The target is a thioredoxin-like fold domain-containing protein from the archaeal order Halobacteriales. Its binding site consists mostly of loops, which surround a hydrophobic patch with polar side chains and exposed backbone.

Target sequence: MKSVSAATFGLGVVGTANATPSVGGVPVPDDTDDLTYATMGTDADNQTATVFGNFKCPYTQNFVNNNLKDVIDEYVTTGQLNVEFRALAYQPPGTTSHGSSTYYISSSDPRISEVALSAWNERPAEYWDFFEMMFQELVSGTVTYGEMRNHLESAGVGDRSEIIGDAKGGDYDSAVERTADVAGTVDVSFTPTFELDGDTTAPHHDTDSLLDWIDSRLTGSSSSDTSSSSTKERTITIDGTGTERWSEYELTVDGTIDKSTAMDASKDWSDKLSGTTVNGKVGPWRDSYTITGEITHFSIDDGAVVYRDGERVEPHRLG

The starting minibinder, 63 residues long: MTAQELFRAVLRRFGLNPDDFSLDVDGDDASFGVNPKIKHPEDAERRFFEAHRLFKELYAAQR

The predicted pose of the binder on its target:
């Protein structure tokens, strides 16, 4: 959403009122079993940005309460981007000296992070309500497991005894420690840091600058002339297995195009491949191609689903 | 030197105004606050995290 519309905020009766996004109401991918770290998004296969933050960091708080809401509205709810949150509990390698403390801000940081990860893994649908509440008023001083249990309760997160027990049991110690190592590999030394496609930025300052920065790094939504001539190979798969009808398609590239068996695509059918154009037809099977360069034309009948490099894409976004 | 006195001294060493920040100490644990009405440029925020790391090293060494 490019603009904030106050007119949609106050109606209340609009069950689909997306005019004022909240962190607590973000989509969560359907299958989170392989998502160790808290992730918001419409599909686990979407491109993912990582926010390195900390639950005691007031700068992270500013990002969560302001800039993140615009990222959610523009990219997360629309299926263009996932956002993963990783809390720094320990200093990244090489950022301390003289036998220093390993904690990022507070000796409670590992406990806070472990409970948060436990809550995400046990109750992913409720996690973001807890996350939002934790940044409304930052915790301070020594944070106990009892205090964390109370925060989970206030946010409406169930299974609290199991969540706390798993955290106490050390189930998430390695995941918490690994975040500092990963932050070190991308030179993160302060929070919040927004990482996308290997690049980082400080996300809590100017929101328009952040959105522009994200736009230039999206691979699945914006075709801002990132490549007019590319030697990188991509795979295009036309999947008719869910259709009752034949779908005819035409694909033209400015580089090369060759048949592929990606996604178990068939090689049986004689599609008309002429130079850099294929005219094909798919039934209840798949056709796949390896291409280089830019797609200069793509059209397809309704019914079939199109994938690029294994990711579902809308046909009109290919060309 | 108290935790508050040390924190402020370290912030001044890094060219930061100590009045922009607060320290909350509970036993062996500490956290900090930032005056929400004050925006810092990114380089000052980086200097704060370096100052905070030094504070933790010095405070631990005093105990």
């Amino acid at each position: 959403m490019k603009s904030v519309s106050a007119a949609t905020f106050g109606l209340g009766v609009v069950g689909t009122a997306n005019a004022t996004p909240s962190v607590g109401g973000v989509p969560v991918p359907d299958d989170t079993d392989d998502l160790t770290y808290a992730t918001m998004g419409t599909d686990a296969d979407n491109q993912t940005a990582t926010v390195f933050g900390n639950f005691k960091c007031p700068y992270t708080q500013n990002f969560v309460n302001n800039n993140l809401k615009d990222v959610i509205d523009e990219y997360v709810t629309t299926g263009q981007l996932n956002v993963e949150f990783r809390a720094l509990a320990y200093q990244p390698p090489g950022t301390t000296s003289h036998g220093s403390s390993t904690y990022y801000i507070s000796s409670s940081d590992p406990r806070i992070s472990e409970v948060a990860l436990s809550a995400w893994n046990e109750r992913p649908a409720e996690y973001w309500d807890f996350f939002e509440m934790m940044f409304q008023e930052l915790v301070s001083g020594t944070v106990t497991y009892g205090e964390m249990r109370n925060h989970l309760e206030s946010a409406g997160v169930g299974d609290r005894s199991e969540i706390i027990g798993d955290a106490k049991g050390g189930d998430y110690d390695s995941a918490v420690e690994r975040t500092a190592d990963v932050a070190g590999t991308v030179d993160v030394s302060f929070t919040p840091t927004f990482e996308l496609d290997g690049d980082t930025t400080a996300p809590h300052h100017d929101t328009d600058s952040l959105l522009d920065w994200i736009d230039s790094r999206l691979t699945g939504s914006s075709s801002s002339d990132t490549s007019s001539s590319s030697t990188k190979e991509r795979t295009i798969t036309i999947d008719g297995t869910g259709t009752e009808r034949w779908s005819e398609y035409e694909l033209t590239v400015d580089g090369t195009i060759d048949k592929s068996t990606a996604m178990d695509a068939s090689k049986d059918w004689s599609d008309k491949l002429s130079g850099t154009t294929v005219n094909g037809k798919v039934g209840p099977w798949r056709d796949s191609y390896t291409i280089t360069g830019e797609i200069t034309h793509f059209s397809i009948d309704d019914g079939a689903v199109v994938y690029r490099d294994g990711e579902r894409v809308e046909p009109h976004r290919l060309g | 030197m108290t935790a508050q006195e040390l924190f402020r001294a370290v912030l001044r060493r890094f060219g930061l105004n100590p009045d922009d920040f607060s320290l909350d100490v509970d036993g062996d644990d500490a956290s900090f606050g930032v005056n929400p009405k004050i925006k810092h440029p990114e380089d000052a925020e980086r200097r704060f995290f370096e100052a905070h790391r030094l504070f933790k090293e010095l405070y631990a060494a005093q105990r």

Binding is judged here from the interfaces of predicted structures, so both structures and outcomes are computed, not measured.

At the start, the binder's second strand and second helix cover target Pro58, Tyr59, Tyr104, Ile105 and Phe190. Each design is made from, and compared with, the parent sequence, meaning the best one so far.

## Positions 28 and 32

What happens when binder Asp28 changes to Thr and Phe32 to Tyr?

Predicted affinity is lower, so the parent sequence stays. Loop position 28 makes no lasting target contact in either form. On the second strand, Tyr32 rests against target Pro58 and Ile105 just as Phe does. Its hydroxyl may suit that nonpolar surface poorly, but the contacts do not explain the loss.

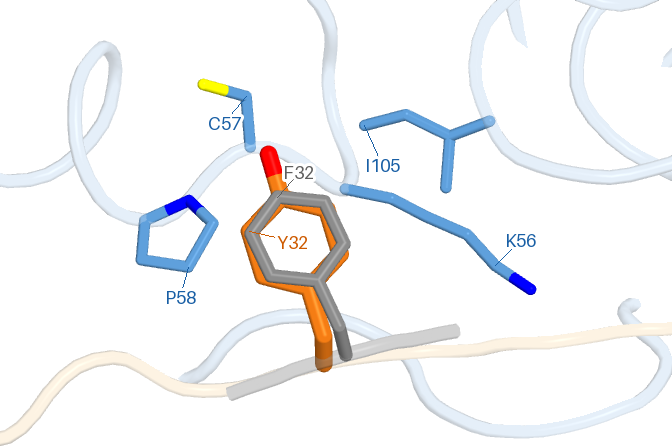
Phe32 to Tyr, with the old side chain gray, the new one orange, and target Lys56, Cys57, Pro58 and Ile105 blue. In every panel, a dashed line is a polar contact in that particular model; the text follows the consensus of the predictions, so the two can differ.

## Positions 45 and 49

How does the second helix respond to changing Glu45 to Ala and Phe49 to Leu?

The predicted loss is large, and the binder has no reliable placement. In the parent sequence, Glu45 hydrogen-bonds to target His204 and His205, while Phe49 sits among target Tyr59, Tyr104 and Phe190. Alanine cannot make those bonds, and leucine probably fills the aromatic cluster less well.

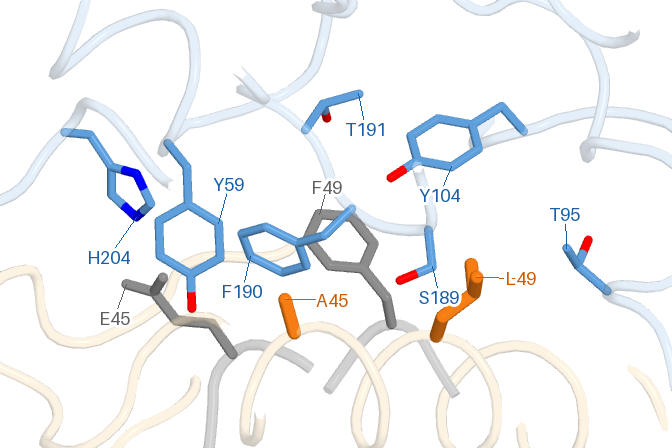
Glu45 to Ala and Phe49 to Leu, beside target Tyr59, Tyr104, Phe190 and His204.

## Positions 32 and 52

What comes of changing Phe32 to Val and His52 to Ser?

This design is predicted to bind far worse, with no clear bound position. Both original rings touch target Ile105, His52 from the second helix, and Phe32 also meets target Pro58. Shorter side chains plausibly leave this surface uncovered.

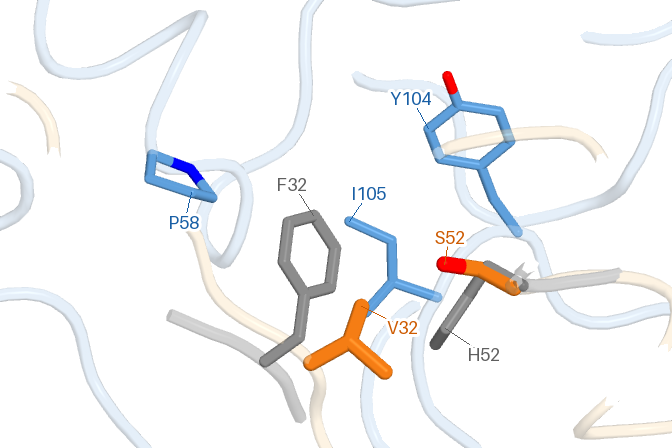
Phe32 to Val and His52 to Ser, overlaid on the parent pose near target Pro58, Tyr104 and Ile105.

## Positions 46 and 57

And if Arg46 changes to Val and Glu57 to His, both in the second helix?

Predicted affinity is much lower, and the pose is uncertain. Arg46 originally lies against target Phe190, and Glu57 hydrogen-bonds to the backbone of target Ser97. Valine has less reach and favors helices less, although either change could be responsible.

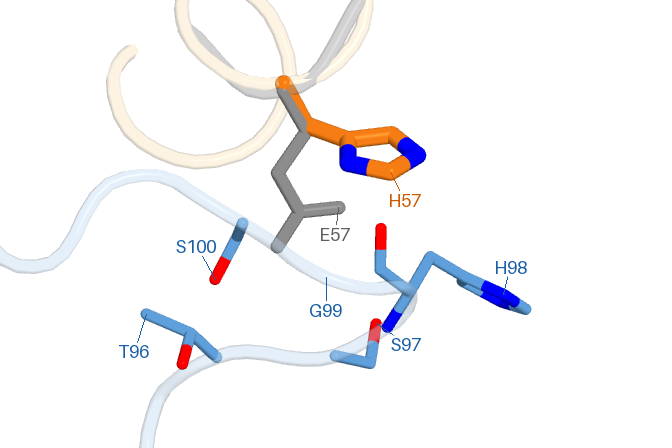
Glu57 to His, overlaid on the parent pose near target Thr96, Ser97 and His98.

## Positions 26 and 42

What is the effect of Asp26 to Ser in the first strand, with Glu42 to Asp in the second helix?

A large predicted loss follows. Ser26 still hydrogen-bonds to target Thr142, though no longer to its backbone. The shorter Asp42 bonds to target His205 but loses target Ala202. Elsewhere, binder Phe32 leaves target Pro58 and Ile105, and binder Arg53 loses its bond to target Gln91. This suggests a shifted interface that new contacts fail to compensate for.

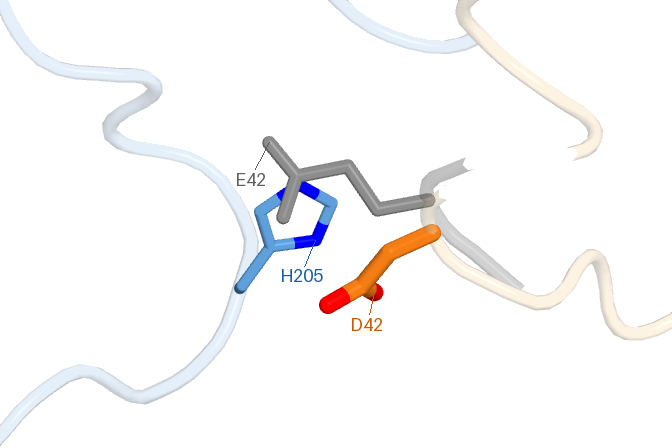
Glu42 to Asp beside target His205, with the old binder overlaid on the new pose.

## Positions 45 and 49 again

How does the binder fare with Glu45 to Trp and Phe49 to Trp?

It is predicted to bind much worse and cannot be placed with confidence. Two bulky indoles may crowd the space around target Tyr59, which both original residues touch. The carboxylate that bonds to the target histidines is also gone.

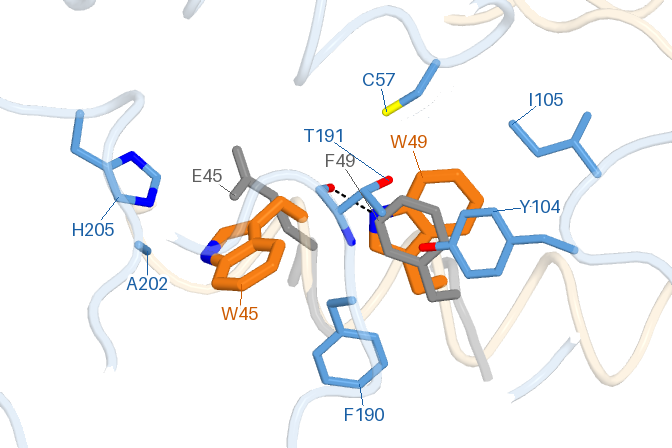
Glu45 to Trp and Phe49 to Trp, near target Tyr104, Phe190 and His205.

## Positions 30 and 56

What about Ala30 to Val in the second strand, with Lys56 to Gln in the second helix?

The predicted gain is large, and this design becomes the parent sequence. Binder Lys56 bonds to the backbone of target Tyr103 and Tyr104. Gln56 keeps the Tyr103 bond and adds bonds to target Gln91 and Ser101, as suits an amide that both donates and accepts. Val30, like alanine, only grazes the target, but neighboring Ser31 gains a bond to the target's own Lys56. Neither change can be credited alone.

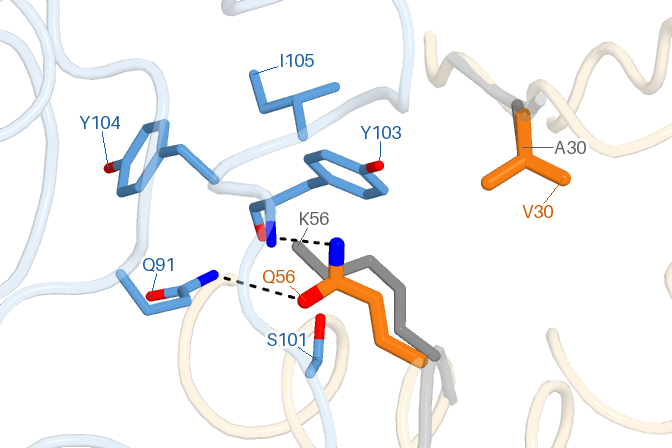
Lys56 to Gln and Ala30 to Val, with target Gln91, Ser101, Tyr103 and Ile105.

## Positions 32 and 49

Where do Phe32 to Asp and Phe49 to Tyr lead?

They bring much lower predicted affinity and no dependable pose. Aspartate puts a charge where a ring covers target Pro58 and Ile105, while tyrosine adds a hydroxyl within the aromatic cluster. Burying either polar group could be costly.

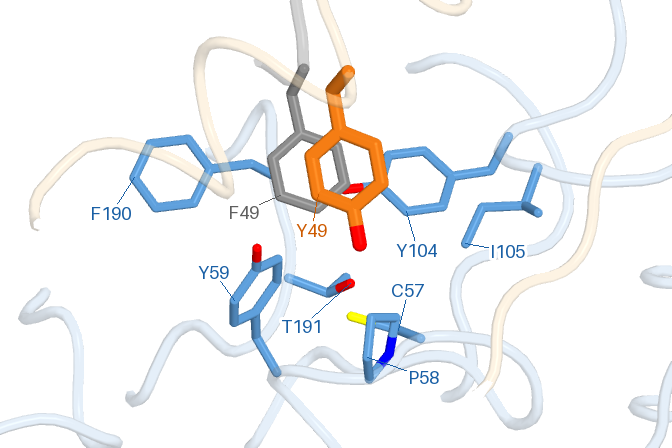
Phe49 to Tyr among target Tyr59, Tyr104 and Phe190.

## Positions 29 and 57

What if Asp29 changes to Arg and Glu57 to Ile?

The design is predicted to bind far worse, and its placement is unresolved. On the second strand, Asp29 forms a salt bridge with target Lys56 and hydrogen-bonds to target Ser106, Ser107 and Ser108. Arginine would likely repel that lysine, and isoleucine's side chain cannot bond to the backbone of target Ser97.

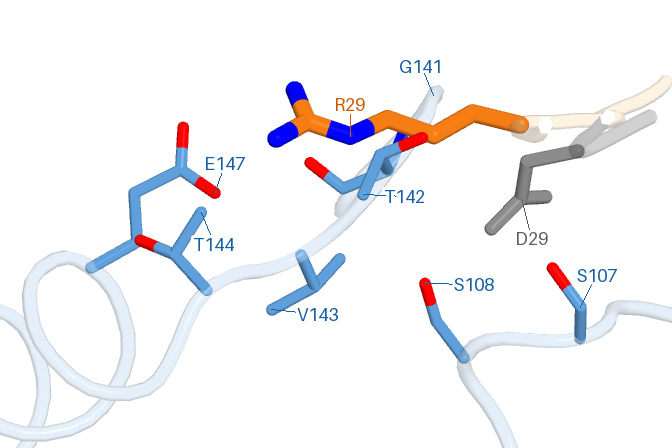
Asp29 to Arg, overlaid on the parent pose near target Ser107, Ser108, Gly141 and Thr142.

## Positions 30 and 56 again

How do Val30 to Ala and Gln56 to His compare with the parent sequence?

They give a large predicted loss. His56 bonds to the backbone of target Ile105 instead of to target Gln91, Ser101 and Tyr103, perhaps because a rigid ring cannot follow glutamine's path. Ala30 skims the same residues as valine, but its share in the loss is unknown.

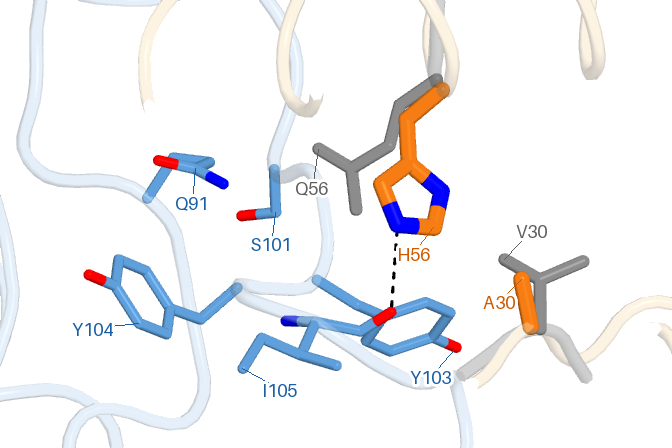
Gln56 to His and Val30 to Ala, with target Gln91, Ser101, Tyr103 and Ile105.

## Positions 28 and 49

What results from pairing Asp28 to Thr with Phe49 to His?

Predicted affinity is far lower, with no trustworthy pose. Asp28 only brushes target Ser107, whereas Phe49 meets three target rings. A smaller, more polar histidine may fit them poorly, though the Thr28 change also appears in an earlier loss.

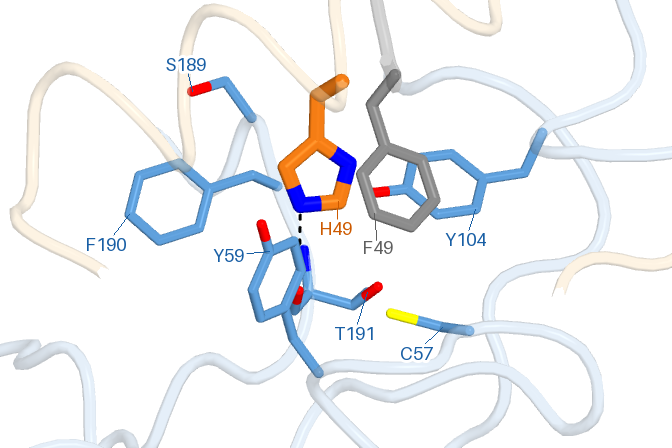
Phe49 to His among target Tyr59, Tyr104 and Phe190.

## Positions 24 and 52

What do Asp24 to Thr and His52 to Tyr do together?

The design is predicted to bind better, and both changes carry forward. Tyr52 keeps histidine's contact with target Ile105 and adds a hydrogen bond to its backbone, plausibly through greater reach. Position 24, on the first strand, remains at the fringe of target Ser140 and Gly141.

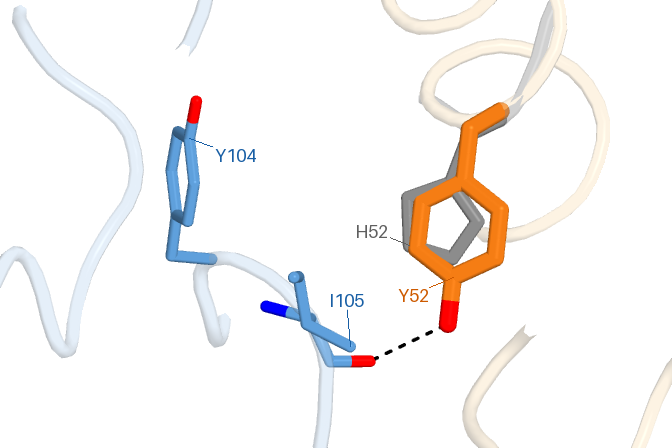
His52 to Tyr beside target Tyr104 and Ile105.

## Positions 37 and 41

How does the binder respond to two loop changes, Lys37 to Asp and Pro41 to Thr?

Predicted affinity is higher, making this the new parent sequence. Position 37 has no stable target contact, and position 41 only grazes target His205, before and after. Nearby, binder Glu42 gains contact with target Ala202 and Glu45 a bond to target His204, while binder Asp26 and Asp29 lose some contacts. The loop may adjust how the helix sits, but direct contacts give no explanation.

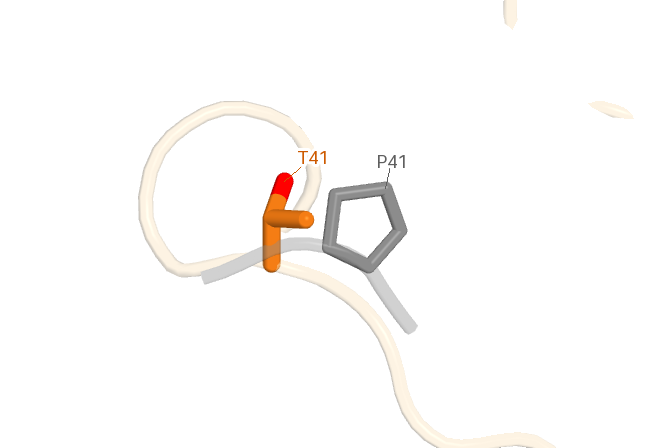
Pro41 to Thr, with the old binder overlaid on the new pose and no target residue close enough to draw.

## Positions 56 and 62

What follows from Gln56 to Lys and Gln62 to Met?

Predicted affinity is about the same, so the parent sequence stays. Binder Lys56 trades the bond to target Gln91 for one to the backbone of target Tyr104. Position 62, at the end of the second helix, makes no lasting contact. Lysine thus seems acceptable here, which cautions against crediting the earlier gain to Gln56 alone.

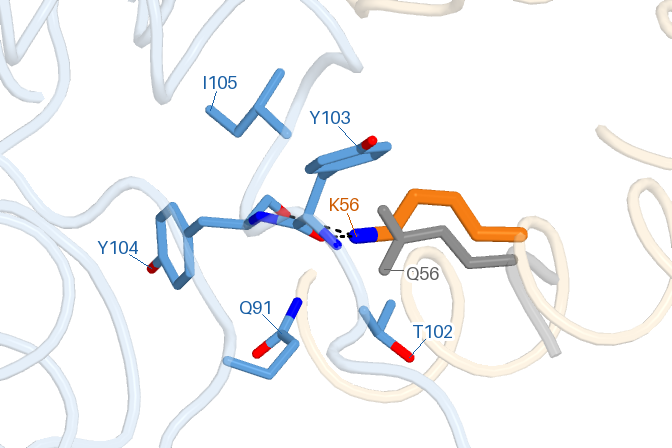
Gln56 to Lys near target Gln91, Tyr103 and Tyr104.

## Positions 24 and 31

What happens with Thr24 to Asp and Ser31 to Asp?

Predicted binding is essentially unchanged, and neither change is kept. Asp24 bonds to the backbone of target Gly141. On the second strand, Asp31 does too, and it forms a salt bridge with target Lys56, which serine hardly reaches. The cost of stripping water from two carboxylates may offset these contacts.

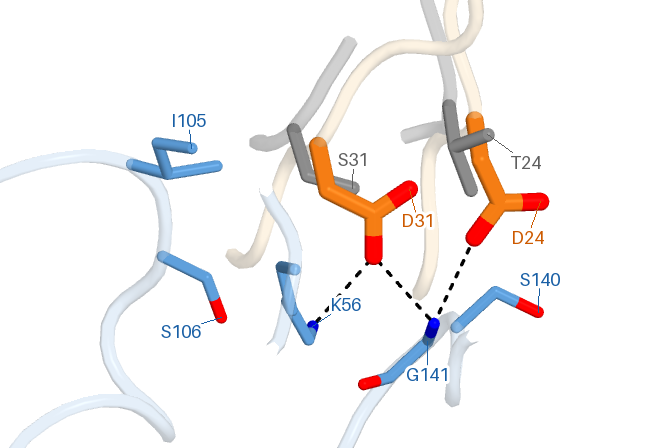
Ser31 to Asp and Thr24 to Asp, with target Lys56, Ser140 and Gly141.

## What this target wants

The best design combines Asp24 to Thr, Ala30 to Val, Lys37 to Asp, Pro41 to Thr, His52 to Tyr and Lys56 to Gln. It is predicted to bind far better than the start, with a confidently modelled interface.

Its sequence: MTAQELFRAVLRRFGLNPDDFSLTVDGDDVSFGVNPDIKHTEDAERRFFEAYRLFQELYAAQR

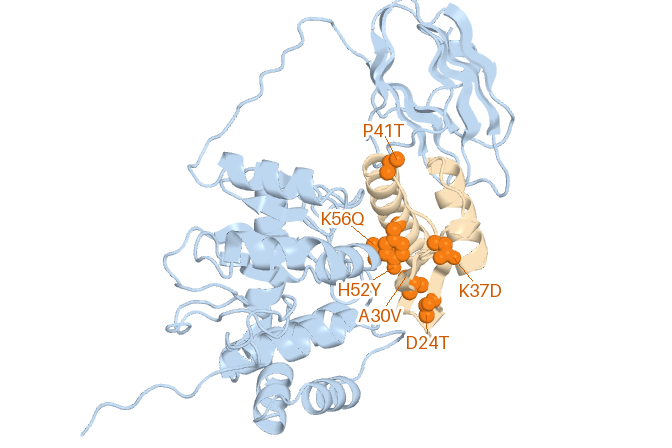
The final complex, with the target pale blue, the binder pale orange, and side chains that differ from the start as orange spheres.

The predictions favor a nonpolar center: binder Phe32 on target Pro58 and Ile105, Val34 on target Pro58 and Tyr59, and Phe49 among target Tyr59, Tyr104 and Phe190. Beside these, binder Tyr52 offers target Ile105 both a ring and a hydrogen bond, and the long Arg46 covers target Phe190.

Around that center they favor polar partners. Binder Asp26 meets target Thr142, Asp29 the target's serine loop, Glu42 and Glu45 the region of target His205, and Glu57 target Ser97. Binder Arg53 and a flexible Gln or Lys at 56 reach exposed target backbone.

Designs that shrink, enlarge or add polarity to the two phenylalanines, or replace those acidic residues, all have lower predicted affinity, although paired changes leave individual blame uncertain. Changes with little direct contact can accompany predicted gains, while extra polar contacts do not guarantee one.